Side-chain changes in a minibinder against an RlpA-like barrel protein

The target is an RlpA-like double-psi beta-barrel domain-containing protein from Actinomycetes, and the binder is a 74-residue minibinder. All structures and binding changes described here are computational predictions, not experimental observations.

Target sequence: MKRLRTALPVTALTLAVVLGTAGPSNAATTYETEVTAFAAGDNDPVGGAIAYPGGAPRHSTAGGVGTYDDPITVAAYAPALPVGTRIYLSYVKKYFIMEDLCGACRDDWNGSGTRRVDIWIGYYEGTSAELCENRLTLASTSMVVDPDRGLPVDTTPLLGPNGCYL

Starting design: MTAAERMERLFDFLEEAADSGVMDDPELRAALIQLGAISIIDFVPQGPEQDAYYDRFFDFLDSLPSLYGRFRRH

A model of the two together, with the target as the first chain:
């Protein structure tokens, strides 16, 4: 019996489903924070420009719908809340992402160590925006930093044609 | 050029832009604020030095005249 040497093609085209290793994740941590809000008319300069634009889940300008994958722009002080950090505010049932700077947040942190975040409410100006910002303002509320996916979400805009939504 | 030398030249440039009125234009202000903010993250590692540059940058921003209530989209 002559031995046929056929090189077996190892068709190990393994469909390596590379199980994407999630990068290191921090455990969710809950803080008490002051909340304020801003619209395009309150920004300096006026408009939706943000200091820390990025790719998804971050934005090129202020935006987002409040989901885990498209969180709303939040302004903060980076030493207290690092750029790109995702947060969840249960009182409005929305996710936010740190991508803008906040001078009042710096003053509060450096002054008394008080946490503060400033949430984006859209391309609005004048009295309707101001009234909604006043309703959204809390001296203290629960903030989850590095929240898990799947927390309750309401994508109804905080400020829209029907006014302020809480 | 070191990170510290880059940051000093950047702050000198931003101060000159403010003094000359370049930052009175809303679009140029937004772009220059973004440049300053991003440069701190990109050039300086997280830690006490980076925190000090953040604080200095906010002092610079506080020195600027406010553009609040100026609506360019009417």
């Amino acid at each position: 019996m002559k031995r046929l040497r056929t090189a077996l093609p190892v068709t190990a085209l393994t469909l390596a489903v590379v199980l994407g290793t999630a990068g290191p994740s921090n455990a969710a941590t809950t803080y008490e924070t002051e909340v304020t809000a801003f619209a395009a008319g309150d920004n300096d300069p006026v408009g939706g420009a943000i200091a820390y634009p990025g790719g998804a889940p971050r934005h090129s300008t202020a935006g987002g719908v409040g989901t885990y994958d498209d969180p709303i722009t939040v302004a903060a002080y980076a030493p207290a809340l690092p750029v790109g950090t995702r947060i969840y505010l249960s009182y409005v049932k929305k996710y936010f992402i740190m991508e803008d700077l906040c001078g009042a947040c710096r003053d509060d942190w450096n002054g008394s160590g008080t946490r503060r975040v400033d949430i984006w409410i859209g391309y609005y100006e004048g009295t309707s925006a101001e009234l909604c910002e006043n309703r959204l303002t809390l001296a203290s509320t629960s903030m989850v930093v590095d929240p898990d996916r799947g927390l309750p979400v309401d994508t109804t805009p905080l400020l829209g044609p029907n006014g302020c939504y809480l | 050029m070191t990170a510290a030398e880059r940051m000093e030249r950047l702050f000198d440039f931003l101060e000159e832009a403010a003094d000359s009125g370049v930052m009175d234009d809303p679009e140029l202000r937004a772009a220059l604020i973004q440049l300053g903010a991003i440069s701190i993250i990109d050039f300086v590692p997280q830690g006490p030095e980076q925190d000090a540059y953040y604080d200095r940058f906010f002092d610079f921003l506080d020195s600027l005249p406010s553009l609040y209530g100026r609506f360019r989209r009417h």

The binder rests on the target through two helices and a C-terminal loop. Helix 2 runs along target loop residues Pro45 and Ile50 to Pro53. Helix 3 covers target Tyr77 to Pro79 and Leu101, and its aspartates pair with target Arg106. The binder's loop lies beside target Asn43 and Asp44. Each candidate is built from and compared with the reference, the best design so far.

1. The first candidate combines p.Gln46Gly and p.Phe58Lys. Gln46 has no steady partner, while Phe58 lies against target Tyr77, Leu101 to Gly103, and Arg106. The pair is strongly disfavored by the calculation. No reliable pose emerges, perhaps because lysine brings a positive charge close to target Arg106.

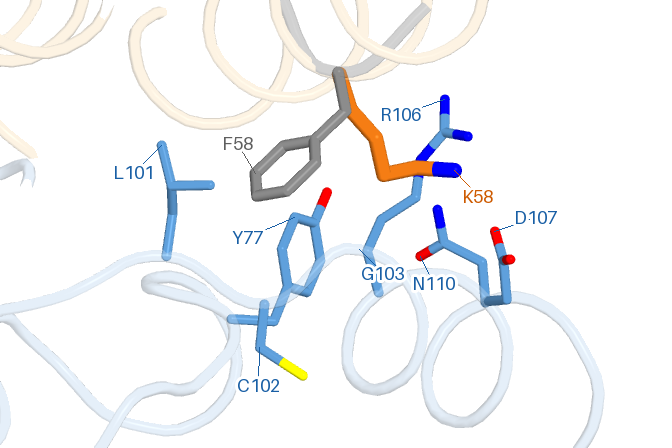
The p.Phe58Lys change near target Tyr77, Leu101 and Arg106, with the old side chain gray, the new one orange and target residues blue. These views use one predicted model apiece and draw its polar contacts as dashes; the text counts only contacts that most of the models share.

2. Helix 2 receives p.Gln34Ile, p.Ala37Trp and p.Ile41Trp. Gln34 hydrogen-bonds to the backbone of target Ile50, Ala37 touches target Tyr52, and Ile41 meets target Tyr52 and Val83. The candidate is predicted to bind far worse and cannot be placed confidently. Isoleucine lacks a hydrogen-bonding side chain, and two tryptophans may overcrowd this face.

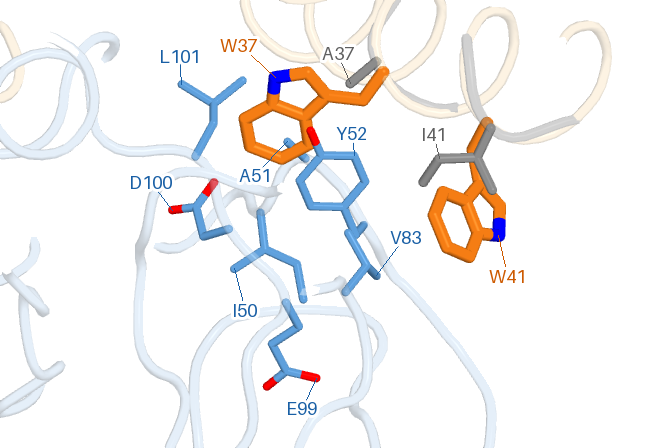
The p.Ala37Trp and p.Ile41Trp changes beside target Ala51, Tyr52 and Val83.

3. Helix 3 receives p.Asp51Ile and p.Phe58Gly. Asp51 rests on target Pro79, and Phe58 reaches target Tyr77, Leu101 and Arg106. The calculation strongly favors this candidate, which becomes the reference. Ile51 still meets target Pro79, while Gly58 only grazes target Arg106. Asp55 gains a backbone hydrogen bond with target Tyr77, and Leu67 loses one with target Asp44. Removing the ring may let the helix settle more comfortably, although the two changes are not tested separately.

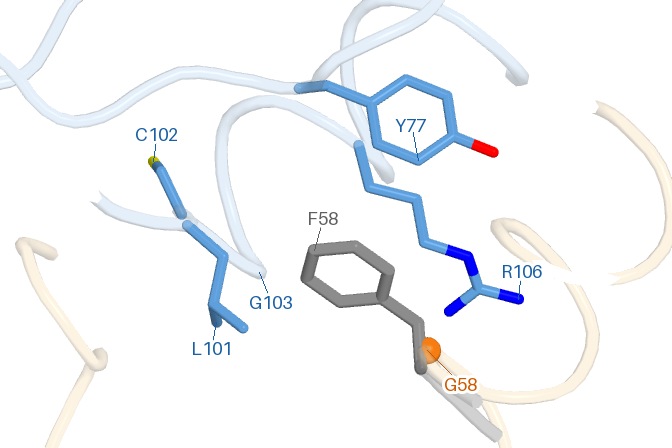
The p.Phe58Gly change opposite target Tyr77, Leu101 and Arg106.

4. This candidate carries p.Ile51Glu, p.Ser66Glu and p.Arg72Leu. Ile51 contacts target Pro79, while Ser66 and Arg72 brush the surface around target Asp44. The changes are expected to hurt considerably. The binder shifts, none of the new residues holds a steady contact, and Pro26 leaves target Pro45. A more negative binder probably suits this acidic surface poorly.

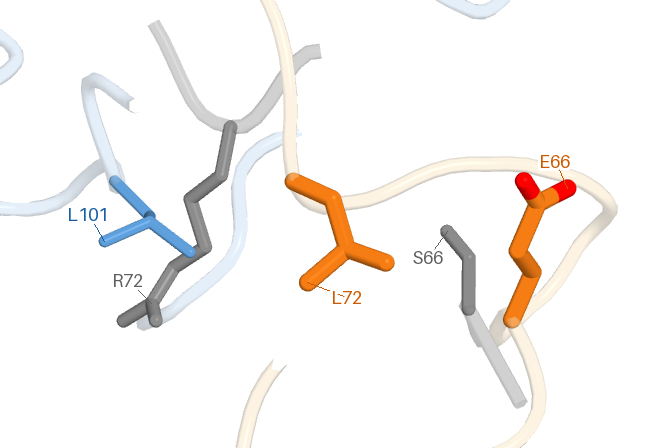
The p.Arg72Leu and p.Ser66Glu changes, with target Leu101.

5. Here p.Gln34Leu accompanies p.His74Arg. Gln34 bonds to the backbone of target Ile50 and touches target Pro53; His74 skims target Asp42 and Ala104. Predicted binding is much worse, and the pose is uncertain. Loss of the glutamine amide is a plausible cause, since leucine cannot replace its hydrogen bond.

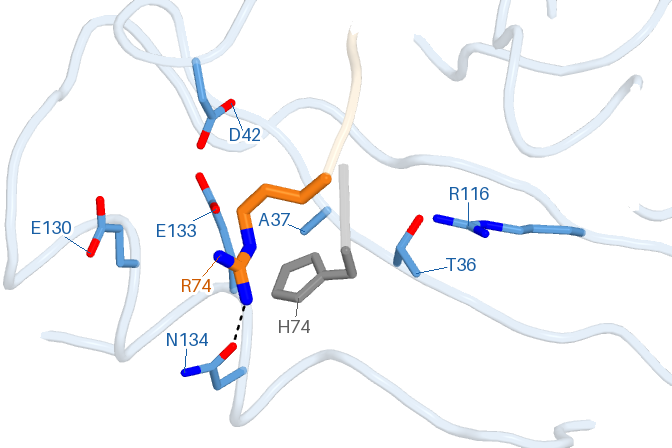
The p.His74Arg change near target Asp42, Glu130 and Glu133.

6. The changes are p.Ile41Leu, p.Asp62Ser and p.Ser66Met. Ile41 sits on target Tyr52 and Val83, Asp62 forms a salt bridge with target Arg106, and Ser66 lightly contacts target Asp44. The set is heavily disfavored by the calculation, which finds no dependable pose. Either the missing carboxylate or leucine's different branching could contribute.

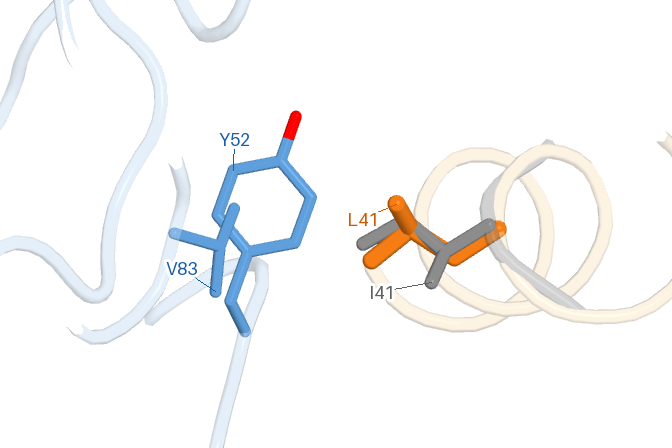
The p.Ile41Leu change beside target Tyr52 and Val83.

7. This candidate combines p.Ile51Asp, p.Tyr54Ile and p.Tyr68Asn. Ile51 touches target Pro79, Tyr54 covers target Tyr77 to Pro79, and Tyr68 only brushes target Asn43 and Val46. It is predicted to bind better and becomes the reference. Asp51 and Ile54 retain the earlier packing, while Asn68 hydrogen-bonds to the backbone of target Asp42 and Asn43 and makes a backbone hydrogen bond with target Asp44. Ser66 also bonds to that aspartate, whose salt bridge with binder Arg29 is lost. The compact amide may help anchor the loop, though its contribution is not isolated.

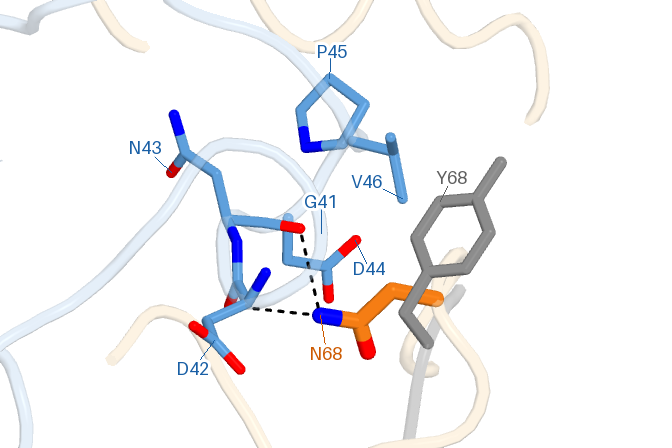
The p.Tyr68Asn change alongside target Asp42, Asn43 and Asp44.

8. Next come p.Pro26Tyr, p.Asp51Ile and p.Leu67Trp. Pro26 lies on target Pro45, Asp51 on target Pro79, and Leu67 again has a backbone hydrogen bond with target Asp44. The combination is expected to hurt greatly and yields no trustworthy pose. Because an earlier reference accommodates Ile51, the two bulky aromatics are the likelier cause.

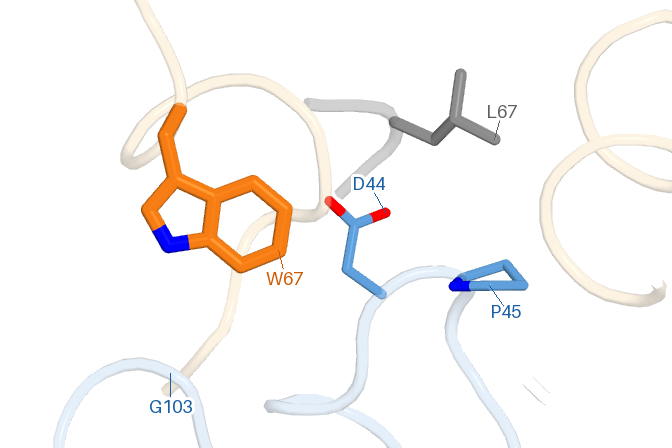
The p.Leu67Trp change near target Asp44, Pro45 and Gly103.

9. The candidate pairs p.Gln46Ser with p.Asp55Lys. Gln46 grazes target Pro82, while Asp55 hydrogen-bonds to target Tyr77 and Asn110 and forms a salt bridge with target Arg106. It is predicted to bind worse. Lys55 merely rests against target Asn110, and although Arg29 regains its bridge to target Asp44, that probably cannot repay the lost polar network.

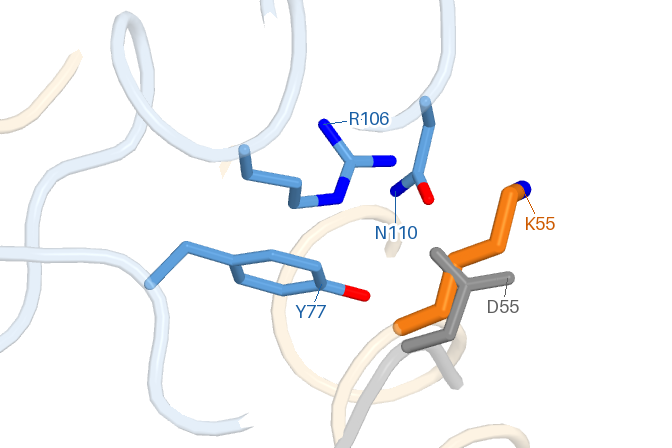
The p.Asp55Lys change among target Tyr77, Arg106 and Asn110.

10. The changes are p.Ala37Leu and p.Arg72Glu. Ala37 fits against target Ala51 and Tyr52, and Arg72 now pairs with target Asp107. The calculation strongly disfavors the candidate and leaves its placement unresolved. Leucine may be too large here, and glutamate would turn an attraction into a repulsion.

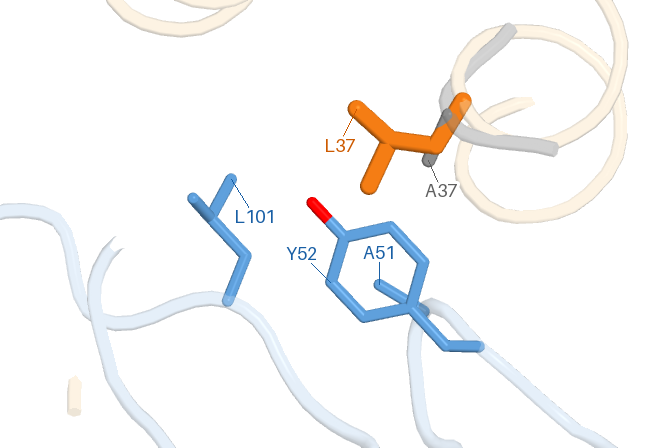
The p.Ala37Leu change beside target Ala51, Tyr52 and Leu101.

11. This candidate carries p.Ala30Lys, p.Asp62Asn and p.Leu67Met. Ala30 touches target Pro45, Asp62 pairs with target Arg106, and Leu67 has its backbone bond with target Asp44. Binding is predicted to be far worse, with no reliable pose. Asparagine keeps aspartate's shape without its charge, and lysine may not fit where alanine does, so either could matter.

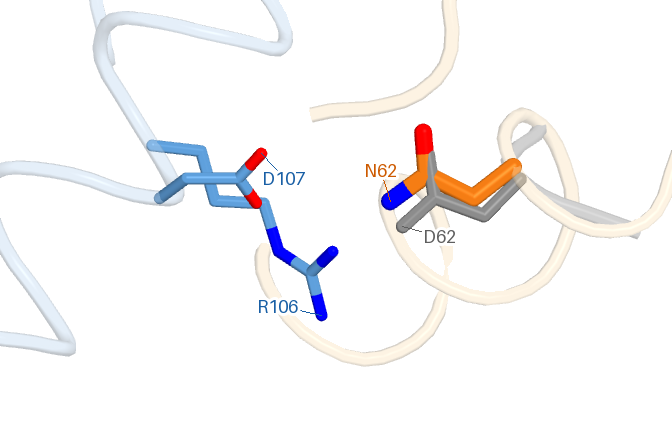
The p.Asp62Asn change near target Arg106 and Asp107.

12. Here p.Ile41Trp accompanies p.Arg70Asp. Ile41 contacts target Tyr52 and Val83, while Arg70 forms salt bridges with target Asp42 and Glu130. The pair is expected to hurt severely, and the binder cannot be positioned with confidence. Aspartate would face two like charges, and tryptophan may overfill the hydrophobic contact.

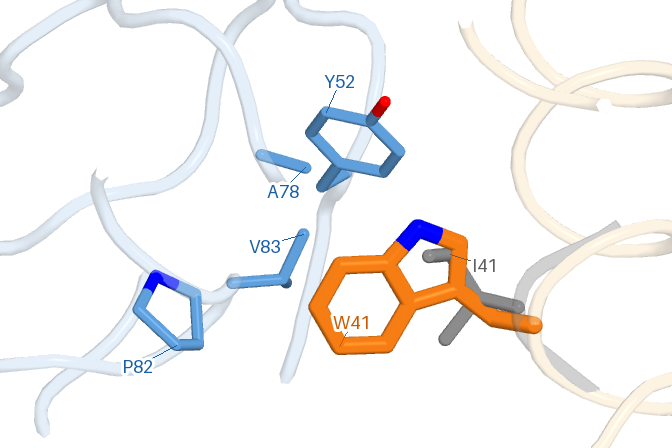
The p.Ile41Trp change among target Tyr52, Ala78, Pro82 and Val83.

13. The candidate combines p.Arg29Lys and p.His74Arg. Arg29 lies on target Pro45; His74 touches target Phe38 and hydrogen-bonds to target Asn43, Asp100 and Asp118. Predicted binding is essentially unchanged, so the reference stays. Lys29 adds a salt bridge with target Asp44. Arg74 still touches target Phe38, pairs with target Asp118 and bonds backbone to backbone with target Ala104. These gains may offset the lost hydrogen bonds. The tolerance of Arg74 here also points toward p.Gln34Leu as the difficulty in candidate 5.

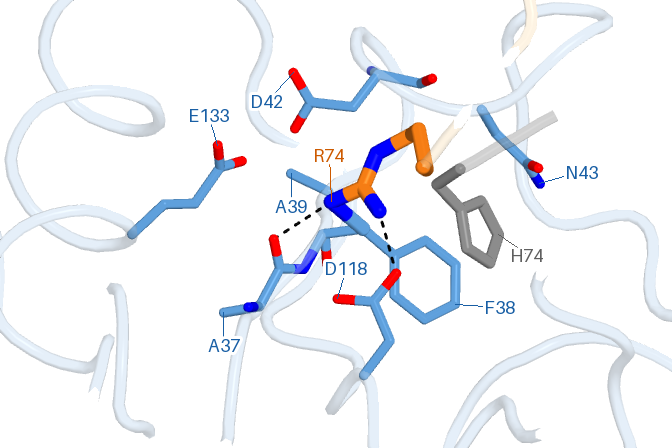
The p.His74Arg change near target Phe38, Asp42 and Asp118.

14. The C-terminal loop receives p.Arg70Glu and p.Arg73Asn. Arg70 pairs with target Asp42 and Glu130. Arg73 pairs with target Asp100, lies on target Leu101 and bonds to the backbone of target Asp44 and Ala49. The candidate is sharply disfavored by the calculation, and its pose is doubtful. The acidic patch probably needs the positive charge these arginines supply.

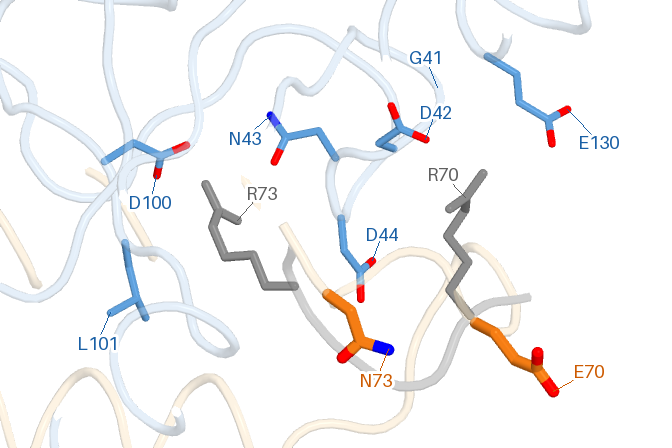
The p.Arg73Asn and p.Arg70Glu changes near target Asp42, Asp100 and Glu130.

15. Next come p.Ala30Val and p.Gly58Phe. Ala30 rests on target Pro45, and Gly58 scarcely reaches target Arg106. The candidate is predicted to bind much worse. The binder moves, neither new residue finds a steady partner, and helix 2 loses contacts with target Pro45, Ala51 and Pro53. Added bulk probably prevents close seating, consistent with candidate 3, although valine may share responsibility.

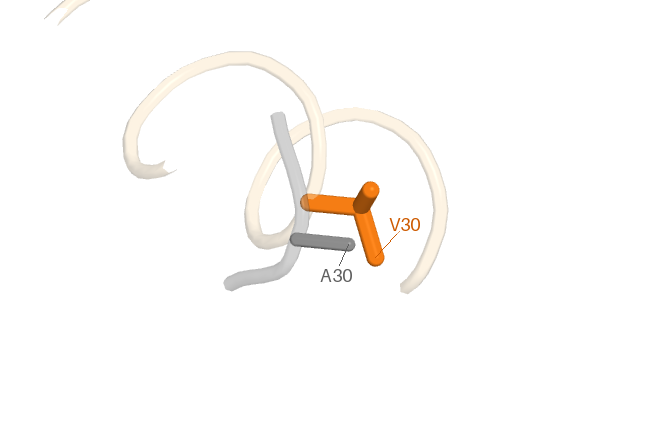
The p.Ala30Val change, with the reference binder laid onto the candidate's pose.

16. The changes are p.Ile41Lys and p.Arg73Lys. Ile41 meets target Tyr52 and Val83, and Arg73 links target Asp100 with the backbone of target Asp44 and Ala49. They are expected to hurt substantially, and no convincing pose results. Lys41 would put a charge on a hydrophobic patch, while Lys73 keeps its charge but lacks arginine's spread of hydrogen-bond donors.

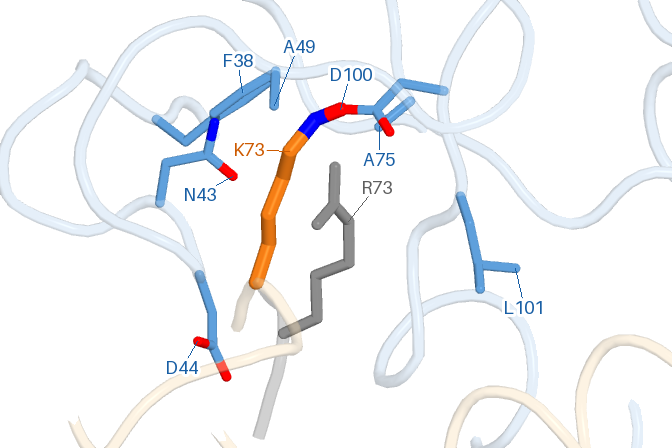
The p.Arg73Lys change among target Asp44, Ala49, Asp100 and Leu101.

17. This candidate carries p.Pro26Ser, p.Ile54Ala and p.Gly58Ala. Pro26 touches target Pro45, Ile54 covers target Tyr77 to Pro79, and Gly58 skims target Arg106. The calculation strongly disfavors it and gives no secure placement. Serine and alanine probably sacrifice packing at positions 26 and 54; whether a methyl group alone is tolerated at 58 remains unknown.

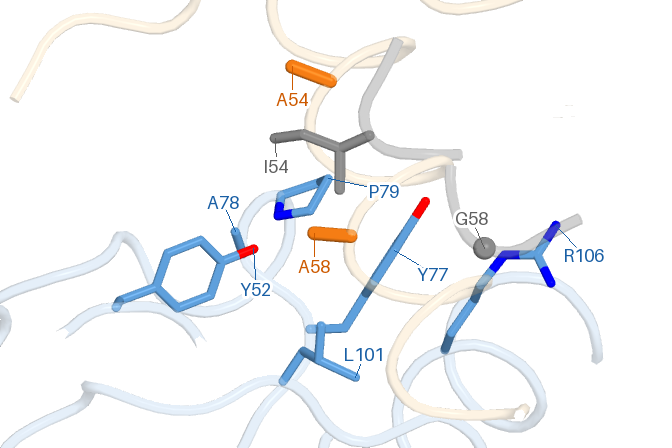
The p.Ile54Ala and p.Gly58Ala changes opposite target Tyr77, Pro79 and Arg106.

18. The candidate combines p.Asp51His, p.Asp62Asn and p.Arg72Ala. Asp51 rests on target Pro79, while Asp62 and Arg72 pair with target Arg106 and Asp107, respectively. It is predicted to bind far worse, and its pose is uncertain. Removing both charge pairings is a likely cause, though histidine's effect cannot be separated.

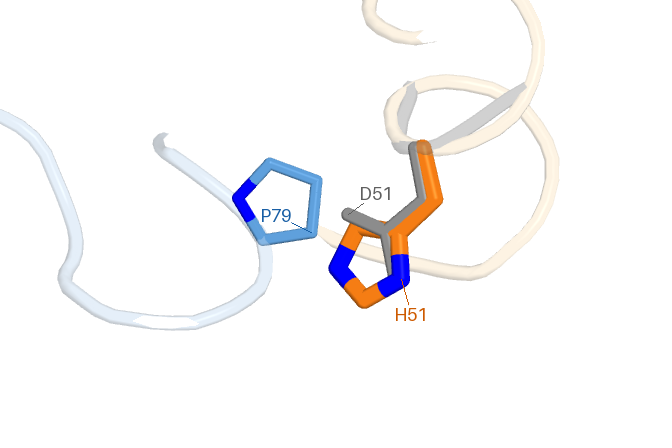
The p.Asp51His change beside target Pro79.

The best design overall is candidate 7, which is predicted to bind far better than the start and has a confidently modelled interface. It carries p.Tyr54Ile, p.Phe58Gly and p.Tyr68Asn, with position 51 back at its original aspartate.

Final design: MTAAERMERLFDFLEEAADSGVMDDPELRAALIQLGAISIIDFVPQGPEQDAYIDRFGDFLDSLPSLNGRFRRH

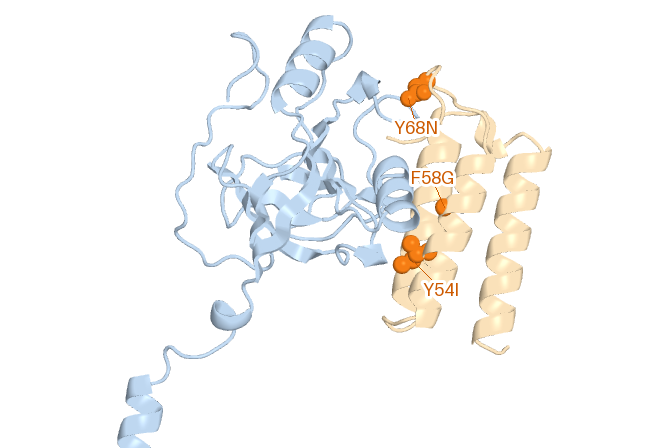
The final complex, with the target pale blue, the binder pale orange and side chains that differ from the start as orange spheres.

The predictions favor a binder with compact, close-fitting helical faces. On helix 2, Pro26, Arg29 and Ala30 cover target Pro45, the Gln34 amide bonds to the backbone of target Ile50, and small Ala37 and branched Ile41 meet target Tyr52. On helix 3, they favor a hydrophobic residue at 54 against target Tyr77 to Pro79, glycine at 58, and aspartates at 55, 59 and 62 around target Arg106.

In the C-terminal loop, the favored arrangement has Asn68 bonding to the target backbone and arginines at 70, 72 and 73 facing target carboxylates. Positions 29, 51 and 74 show some latitude. The predictions argue against added bulk at 30, 37, 41 or 58, loss of negative charge at 55 or 62, and acidic residues in this loop. Because every candidate carries several changes, these preferences for individual positions remain inferences.